# Reading a minibinder interface on a DUF86 protein

A histidine sits in a loop between helices of our target, a DUF86 domain-containing protein. The surface around it mixes methionines and tyrosines with asparagines and positively charged side chains. We compare variants of a 71-residue helical minibinder against this surface. All structures here are computed, and every statement about binding rests on a prediction for the interface, with nothing measured.

Target sequence: MRDSTAKDLRLLRGTLIYIEDIEQTLNRFGRDYETFYHDRVFFNTISMCLMQIGEYTVGNSGFSEEFKEKNSGKVDWKRLRNMRNMFAHSYSTMNERQIFRMATEYIPVYKEFCRQELARLKKEGR

Starting binder: NMEEILKEARKVLEAMEATTDPDEMEELAKELKDLLSELQELIWDEGSDDSIDDELWSIQDQAEEVIKRFQ

Here is the predicted structure of the unmutated complex.
């Protein structure tokens, strides 16, 4: 098994853990934007999870370039990078509505990709 | 469009840099947040050039600095 494949597998697993945390947080607080906007614990937990998910898509610590190129038809990697960058640069101008949309609308789509790709890599790797 | 939003955001930032009135600063900061939120949603929905992304981040960083110095 290639070293880059082992890293990509670990990051898929890590991503799914943060996605589960988002889901559990939504279950605990509800899928209600007004609650999200006004509850700092809810907001901060979702934001931290999204930031970490985005972090896995950038830089030397993120998914390999080979992995991202192979899956460019299924995943918009720039969108995920921009998600991560929103937290790195947005201080007083964070878009709470966009964060909530990412967590409730986009994350389920990304989850399905991660689950399928994890299953595929486990079948191919030993 | 994204270029028009960026142009308006720059105007608001310039006004923020010029004001000494705390109530005006608060209103301008709210206006800037709304403009940048609209831009972020467009970038998410449509995609963007790196130059648009860089200008967005530049405006956000500059706004933060202006607000910090105002306090």
């Amino acid at each position: 098994m290639r070293d880059s494949t082992a890293k990509d597998l670990r990051l898929l697993r890590g991503t799914l853990i943060y996605i589960e945390d988002i889901e559990q947080t939504l279950n605990r607080f509800g899928r209600d934007y007004e609650t999200f906007y006004h509850d700092r614990v809810f907001f901060n937990t979702i934001s931290m999870c999204l930031m970490q998910i985005g972090e896995y898509t950038v830089g030397n610590s993120g998914f390999s370039e080979e992995f991202k190129e192979k899956n460019s038809g299924k995943v918009d990697w720039k969108r995920l990078r921009n998600m991560r960058n929103m937290f790195a640069h947005s201080y007083s101008t964070m878009n709470e509505r966009q964060i909530f949309r990412m967590a409730t609308e986009y994350i389920p789509v990304y989850k399905e990709f991660c689950r399928q790709e994890l299953a595929r890599l486990k079948k191919e790797g030993r | 469009n994204m270029e028009e939003i960026l142009k308006e955001a720059r105007k608001v930032l310039e006004a923020m840099e010029a004001t000494t009135d705390p109530d005006e600063m608060e209103e301008l900061a709210k206006e800037l947040k709304d403009l940048l939120s609209e831009l972020q949603e467009l970038i998410w929905d449509e995609g963007s050039d790196d130059s648009i992304d860089d200008e967005l981040w530049s405006i956000q960083d500059q706004a933060e600095e202006v607000i910090k110095r105002f306090q």

Mutations are always in the binder, and every residue numbered above 71 belongs to the target. Each round modifies the current lead, the best design so far, and is judged against it.

## 1. Positions 33, 53, 57 and 61

The binder receives histidine in place of Lys33, valine in place of Asp53, alanine in place of Trp57 and glutamate in place of Asp61. Lys33, on helix 2, forms a salt bridge with target Glu96. On helix 3, Asp53 pairs with Lys78, Trp57 rests against Asn85 and His89, and Asp61 grazes His89.

Predicted binding is weaker, so the starting design stays. The model cannot place this variant reliably. Lost charge pairs and lost aromatic surface are both plausible causes, but no single mutation can be blamed.

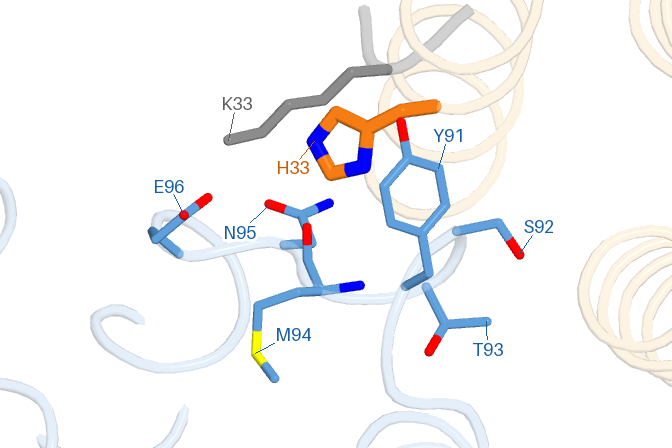
Histidine (orange) in place of binder Lys33 (gray), with target residues including Tyr91, Asn95 and Glu96 in blue. Only one of the repeated predictions is pictured each time, with dashes for its possible hydrogen bonds; the description keeps to bonds found in a majority of the models.

## 2. Position 44

Next comes aspartate in place of Trp44, on helix 2. The tryptophan lies against target Arg79, Gln98, Met102 and Tyr106, with a backbone hydrogen bond to Arg79.

The variant underperforms in silico and is dropped, with no dependable bound structure. Although aspartate could in principle pair with arginine, it is probably too small and polar to cover the surface beneath the indole ring.

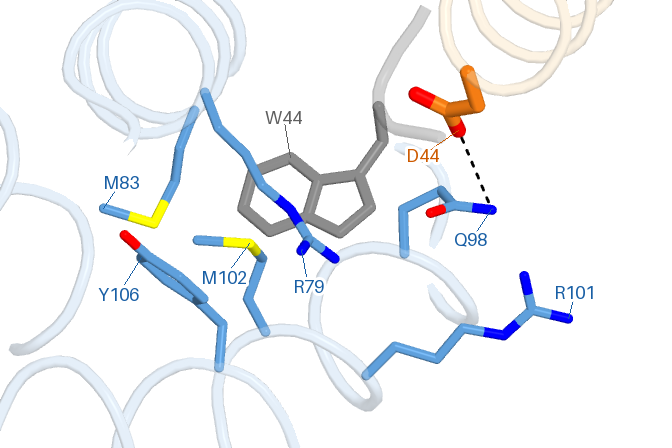
Aspartate in place of binder Trp44, near target Arg79, Gln98, Met102 and Tyr106.

## 3. Position 40

This round puts methionine in place of Gln40, a helix 2 residue that only brushes target Met86, Thr93 and Asn95.

Predicted affinity is higher, and the variant becomes the current lead. Met40 settles against Met86, suggesting that a flexible nonpolar chain suits this spot better than an amide. Elsewhere, binder Ala29 and Lys33 gain backbone hydrogen bonds to Tyr91, and Ser37 trades its bond to Asn95 for one to the Thr93 backbone. The Lys33 salt bridge and the contact of Trp44 with Gln98 disappear.

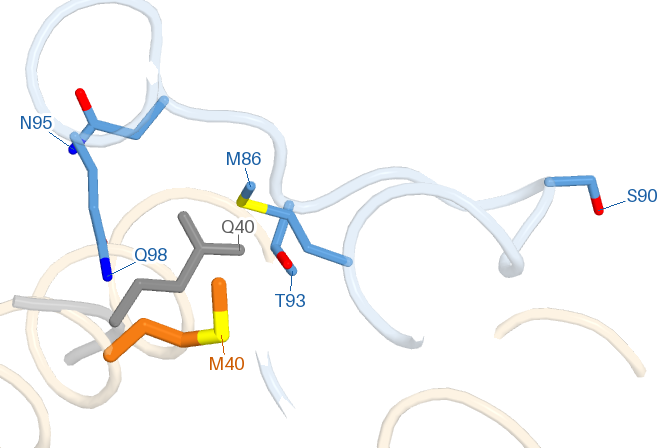
Methionine in place of binder Gln40, near target Met86, Thr93 and Asn95.

## 4. Positions 61 and 64

Helix 3 takes serine in place of Asp61 and phenylalanine in place of Glu64. Asp61 hydrogen-bonds to target His89, while Glu64 bonds to Ser90 and leans on Tyr91.

Predicted binding is essentially unchanged, and neither mutation is kept. Ser61 preserves the bond to His89, and Phe64 lies against that same histidine. Gains elsewhere, including the Lys33 salt bridge to Glu96, may offset losses such as the backbone bonds to Tyr91.

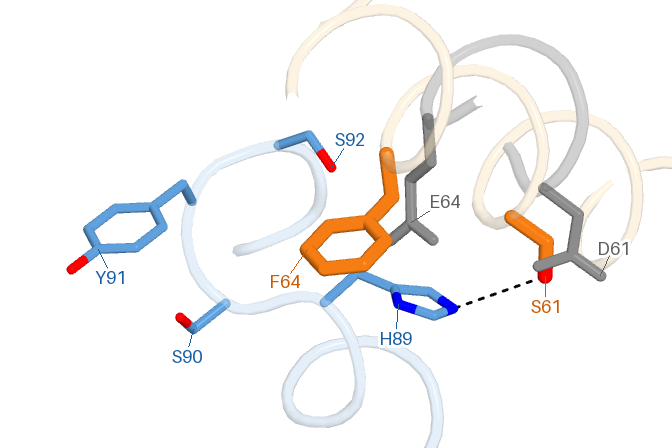
Serine in place of binder Asp61 and phenylalanine in place of Glu64, beside target His89, Ser90 and Tyr91.

## 5. Position 44

Aspartate in place of Trp44 is now tested with Met40 present. Here the tryptophan contacts target Arg79, Met102 and Tyr106 and retains its backbone bond to Arg79.

Predicted binding is reduced, leaving the current lead as it is. No trustworthy complex emerges, so the packing at Met40 apparently cannot make up for the missing ring.

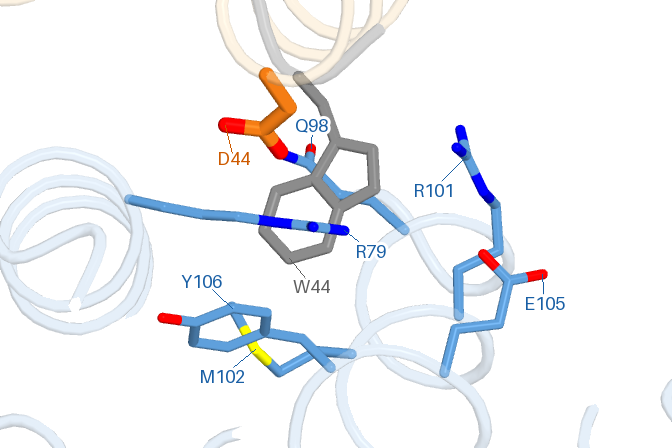
Aspartate in place of binder Trp44, with target Arg79, Arg101, Met102 and Tyr106.

## 6. Positions 33 and 45

On helix 2 we have isoleucine in place of Lys33 and tryptophan in place of Asp45. Lys33 makes a backbone hydrogen bond to target Tyr91, and Asp45 forms a salt bridge with Arg101.

Predicted affinity is far lower, and the pair is discarded. The binder's placement is uncertain. Exchanging the charge partner of Arg101 for a bulky ring is a reasonable suspect, although the isoleucine may contribute.

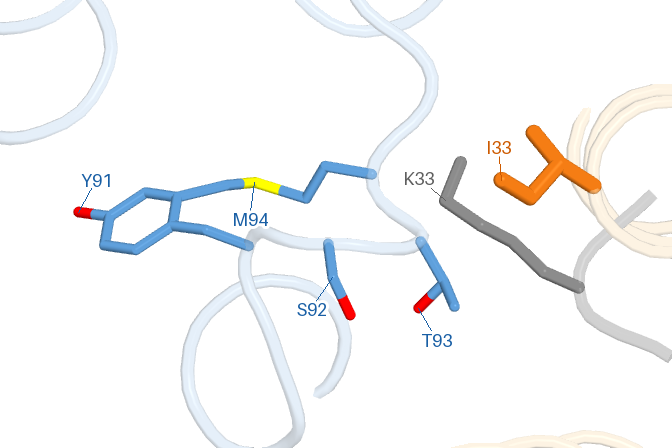
Isoleucine in place of binder Lys33, near target Tyr91, Ser92 and Met94.

## 7. Positions 33 and 61

The mutations are threonine in place of Lys33 and serine in place of Asp61. The old residues make a backbone hydrogen bond to target Tyr91 and a hydrogen bond to His89, respectively.

This variant outperforms the current lead in silico and replaces it. Yet Thr33 hardly reaches Tyr91, and Ser61 only skims His89. Binder Glu41 gains a salt bridge to Arg101 and Trp44 a hydrogen bond to Glu105, while Leu36 and Ser37 lose contacts with Thr93, and Trp44 with Tyr106. The local contacts do not explain the gain, and neither mutation can take sole credit.

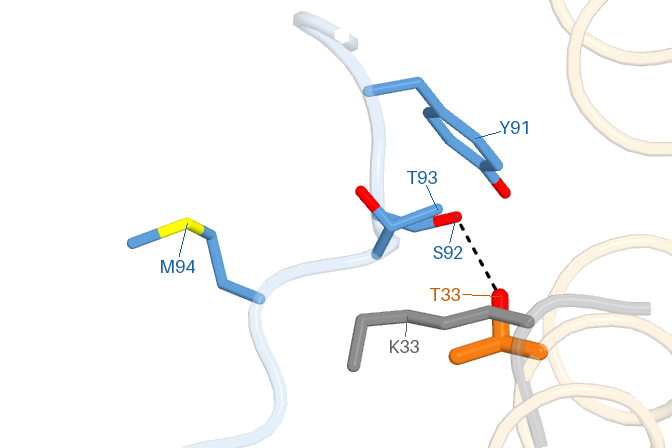
Threonine in place of binder Lys33, near target Tyr91, Ser92 and Thr93.

## 8. Position 64

Now phenylalanine in place of Glu64 comes alone. The glutamate lies against target His89 and Tyr91 and hydrogen-bonds to His89 and the Ser90 backbone.

Predicted binding is much weaker, so Glu64 stays. There is no reliable structure to inspect, but a phenyl ring cannot supply those hydrogen bonds. This variant differs from the tolerated one in round 4 only in having threonine at position 33, so the cost appears to depend on the rest of the interface.

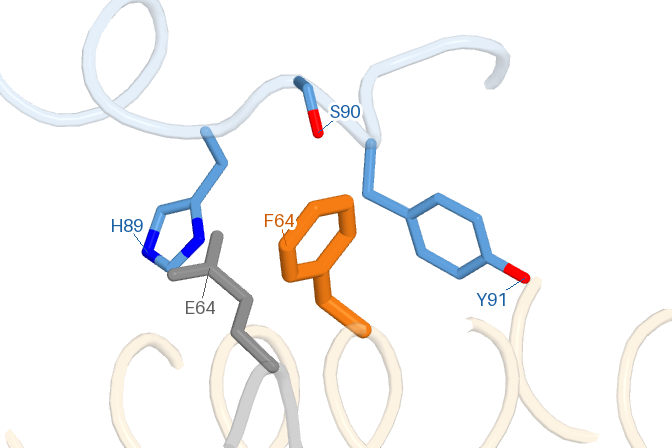
Phenylalanine in place of binder Glu64, beside target His89, Ser90 and Tyr91.

## 9. Position 64

Consider aspartate in place of Glu64, which shortens the side chain that meets target His89, Ser90 and Tyr91.

Predicted affinity is about the same, and the current lead is retained. Asp64 hydrogen-bonds to His89 and the Tyr91 backbone while still resting on Tyr91. Either length of acidic side chain seems able to find polar partners here.

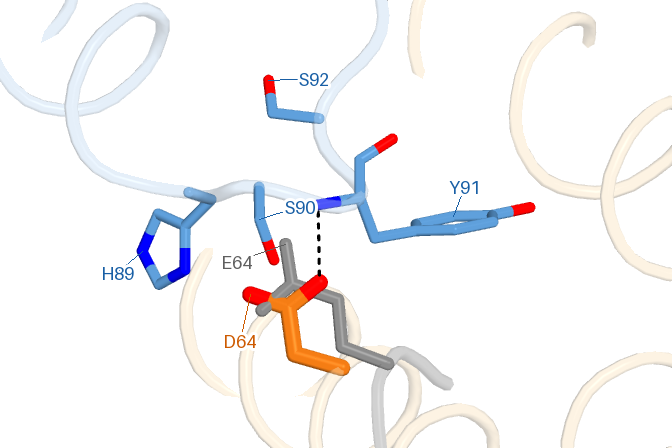
Aspartate in place of binder Glu64, with target His89, Ser90, Tyr91 and Ser92.

## 10. Positions 44 and 60

This round combines glutamine in place of Trp44 with tryptophan in place of Gln60. Trp44 contacts target Arg79, Arg101, Met102 and Glu105, with hydrogen bonds to Arg79 and Glu105. Gln60, on helix 3, sits against His89.

The design underperforms by a wide margin in silico and is set aside without a credible bound arrangement. Losing Trp44 could account for this, as rounds 2 and 5 suggest, but crowding at position 60 is also possible.

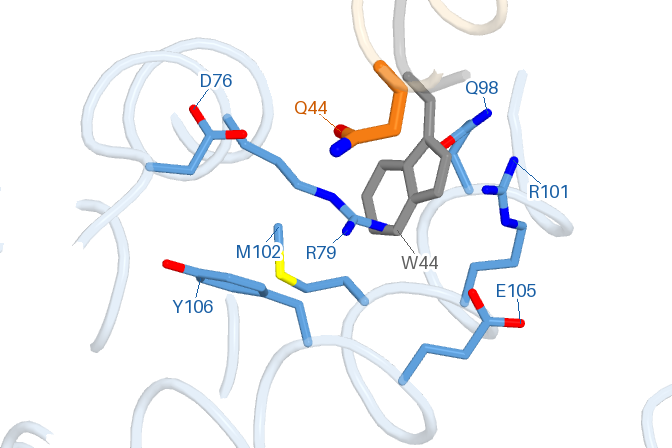
Glutamine in place of binder Trp44, near target Arg79, Arg101, Met102 and Glu105.

## 11. Positions 41 and 45

Helix 2 receives tryptophan in place of Glu41 and glutamate in place of Asp45. Both old residues form salt bridges with target Arg101, and Glu41 also hydrogen-bonds to Asn95.

Predicted binding is sharply reduced, and neither mutation goes forward. The model gives no firm placement. A large ring may fit poorly among these polar partners, or the longer acid may misalign with Arg101.

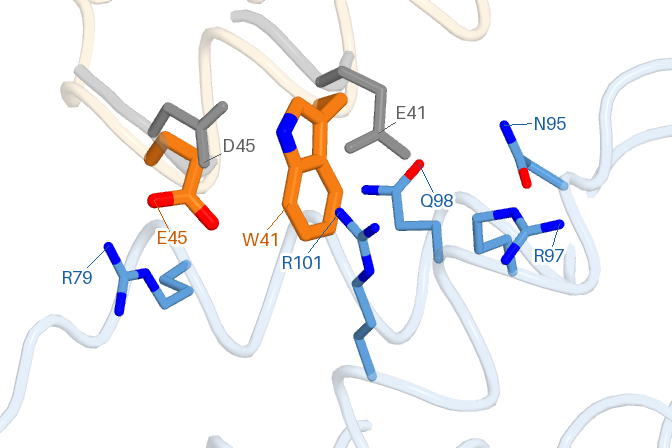
Tryptophan in place of binder Glu41 and glutamate in place of Asp45, near target Asn95, Gln98 and Arg101.

## 12. Position 57

Here we isolate alanine in place of Trp57. The tryptophan spreads across target Asn82, Asn85, Met86 and His89 and hydrogen-bonds to Asn82.

Far lower predicted affinity follows, so Trp57 remains. The complex is too uncertain to read, but a methyl group presumably leaves most of this patch uncovered.

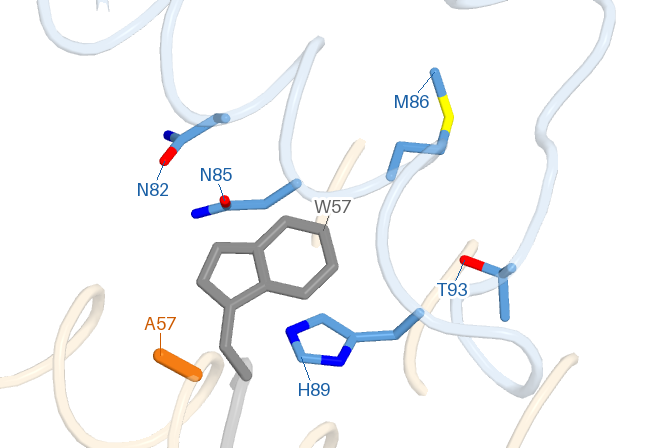
Alanine in place of binder Trp57, facing target Asn82, Asn85, Met86 and His89.

## 13. Position 57

With tyrosine in place of Trp57, a different aromatic residue takes the position facing target Asn82, Asn85, Met86 and His89.

Predicted binding is again much weaker, and the variant, which has no convincing docked structure, is dropped. Aromatic character alone seems insufficient. The breadth of the indole and the position of its hydrogen-bond donor probably matter.

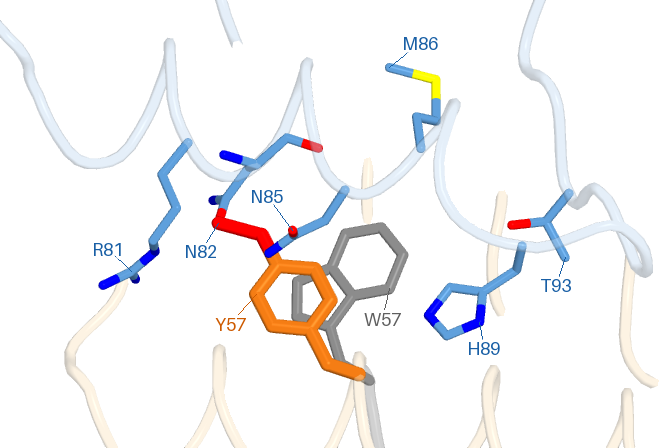
Tyrosine in place of binder Trp57, with target Asn82, Met86, His89 and Thr93.

## 14. Position 53

The mutation is glycine in place of Asp53. This helix 3 aspartate lies along target Lys78, pairs with its charge and hydrogen-bonds to Asn82.

Predicted binding is greatly reduced, and the current lead stands. No dependable complex is obtained. Glycine removes the side-chain interactions and also tends to loosen helices, so either effect could be responsible.

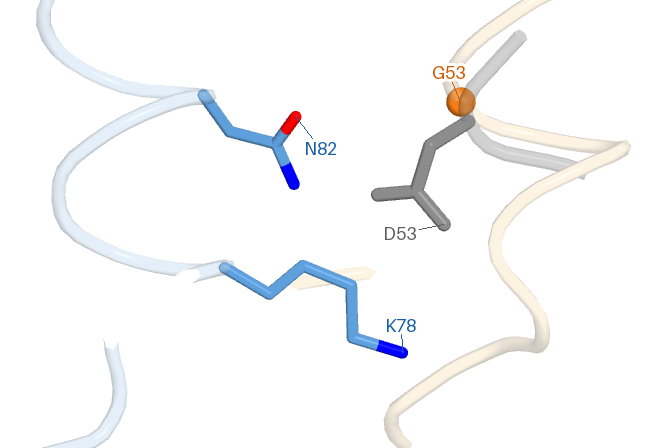
Glycine in place of binder Asp53, near target Lys78 and Asn82.

## 15. Positions 41 and 60

We turn to asparagine in place of Glu41 and alanine in place of Gln60. Glu41 hydrogen-bonds to target Asn95 and pairs with Arg101, while Gln60 touches His89.

Predicted binding is improved, and both mutations enter the current lead. Asn41 hydrogen-bonds to Asn95 and Gln98, and Ala60 still meets His89. Binder Met40 gains contact with Thr93, although Trp44 loses its bond to Glu105 and Glu64 its packing with Tyr91. Shorter side chains may let the helices sit more snugly, but their contributions cannot be separated.

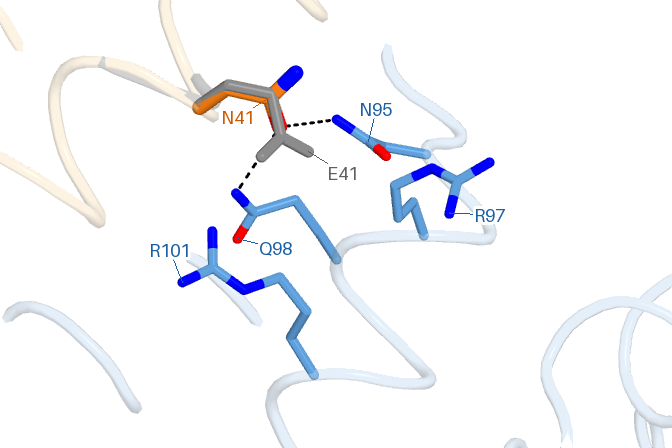
Asparagine in place of binder Glu41, near target Asn95, Gln98 and Arg101.

## 16. Positions 44 and 57

This variant carries phenylalanine in place of Trp44 and glutamate in place of Trp57. Trp44 contacts target Arg79, Gln98, Arg101 and Met102. Trp57 covers Asn82, Asn85, Met86, His89 and Thr93.

Predicted affinity is much lower, so both tryptophans stay. The binding geometry is unresolved. Given rounds 12 and 13, losing Trp57 may be enough, and we cannot tell whether Phe44 alone would be tolerated.

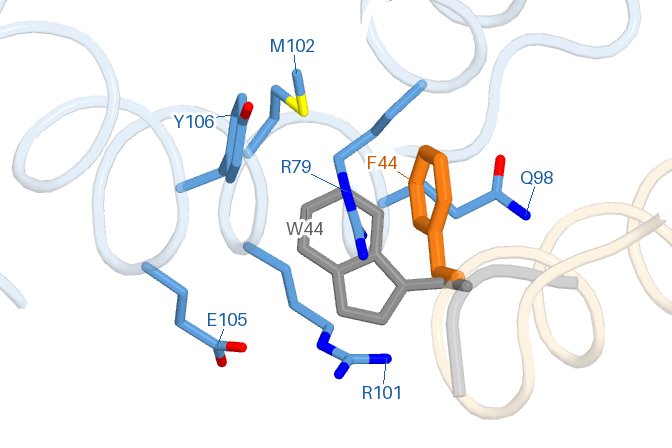
Phenylalanine in place of binder Trp44, with target Arg79, Gln98, Arg101 and Met102.

## 17. Positions 33, 49, 64 and 67

The binder takes lysine in place of Thr33, proline in place of Asp49, aspartate in place of Glu64 and phenylalanine in place of Ile67. Thr33 rests on target Ser92, the loop residue Asp49 grazes Lys78, and Glu64 hydrogen-bonds to His89. Ile67, on helix 3, has no consistent target partner.

Predicted binding is stronger, making this the current lead. Lys33 lies against Ser92 and Met94, and Phe67 reaches Tyr91. Asp64 keeps the His89 bond, while Pro49 remains at the fringe of Lys78. The added packing is a plausible cause, as is a stiffer loop, but the round isolates neither.

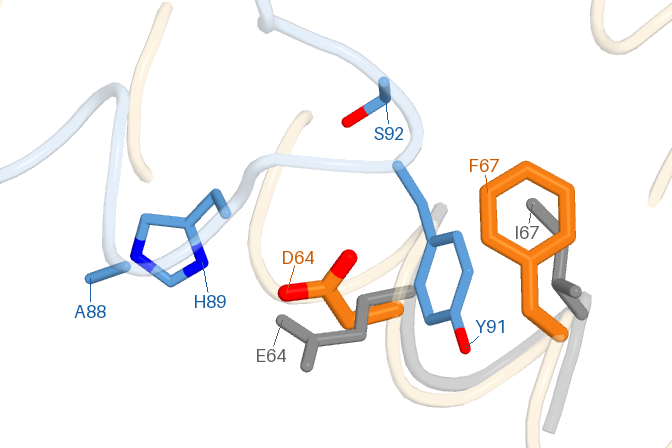
Aspartate in place of binder Glu64 and phenylalanine in place of Ile67, near target His89 and Tyr91.

## What this target wants from a binder

The round 17 design is the best overall, with a confidently modelled interface and far stronger predicted binding than the start. It carries Met40, Asn41, Pro49, Ala60, Ser61, Asp64 and Phe67, with lysine back at position 33.

Final binder: NMEEILKEARKVLEAMEATTDPDEMEELAKELKDLLSELMNLIWDEGSPDSIDDELWSIASQADEVFKRFQ

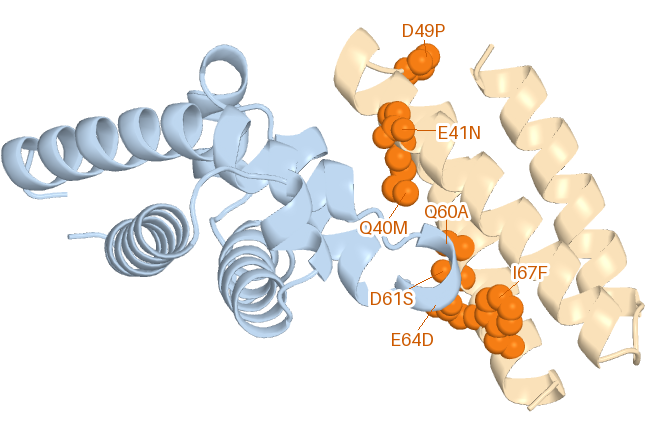
The final complex, with the target pale blue, the binder pale orange and side chains that differ from the start as orange spheres.

The predictions favor a binder anchored by tryptophans: Trp44 against target Arg79 and Met102, and Trp57 across Asn82, Met86 and His89. Around them, acidic binder residues meet positive charges, with Asp50 and Asp53 at Lys78 and Asp45 at Arg101. Of these acids, only Asp53 is tested alone.

Methionine is favored over glutamine at binder position 40, near target Met86 and Thr93, and either acid serves at position 64 beside His89. With support only from combined mutations, the predictions also favor a compact hydrogen-bonding residue at 41, a small one at 60 and an aromatic ring at 67 against Tyr91.

They argue against replacing either tryptophan, even with tyrosine at 57, and against glycine at 53. Phenylalanine at 64 is risky because its effect depends on context. Extra tryptophans at 41, 45 or 60 also call for caution, since each appears only alongside another mutation in a variant with far weaker predicted binding.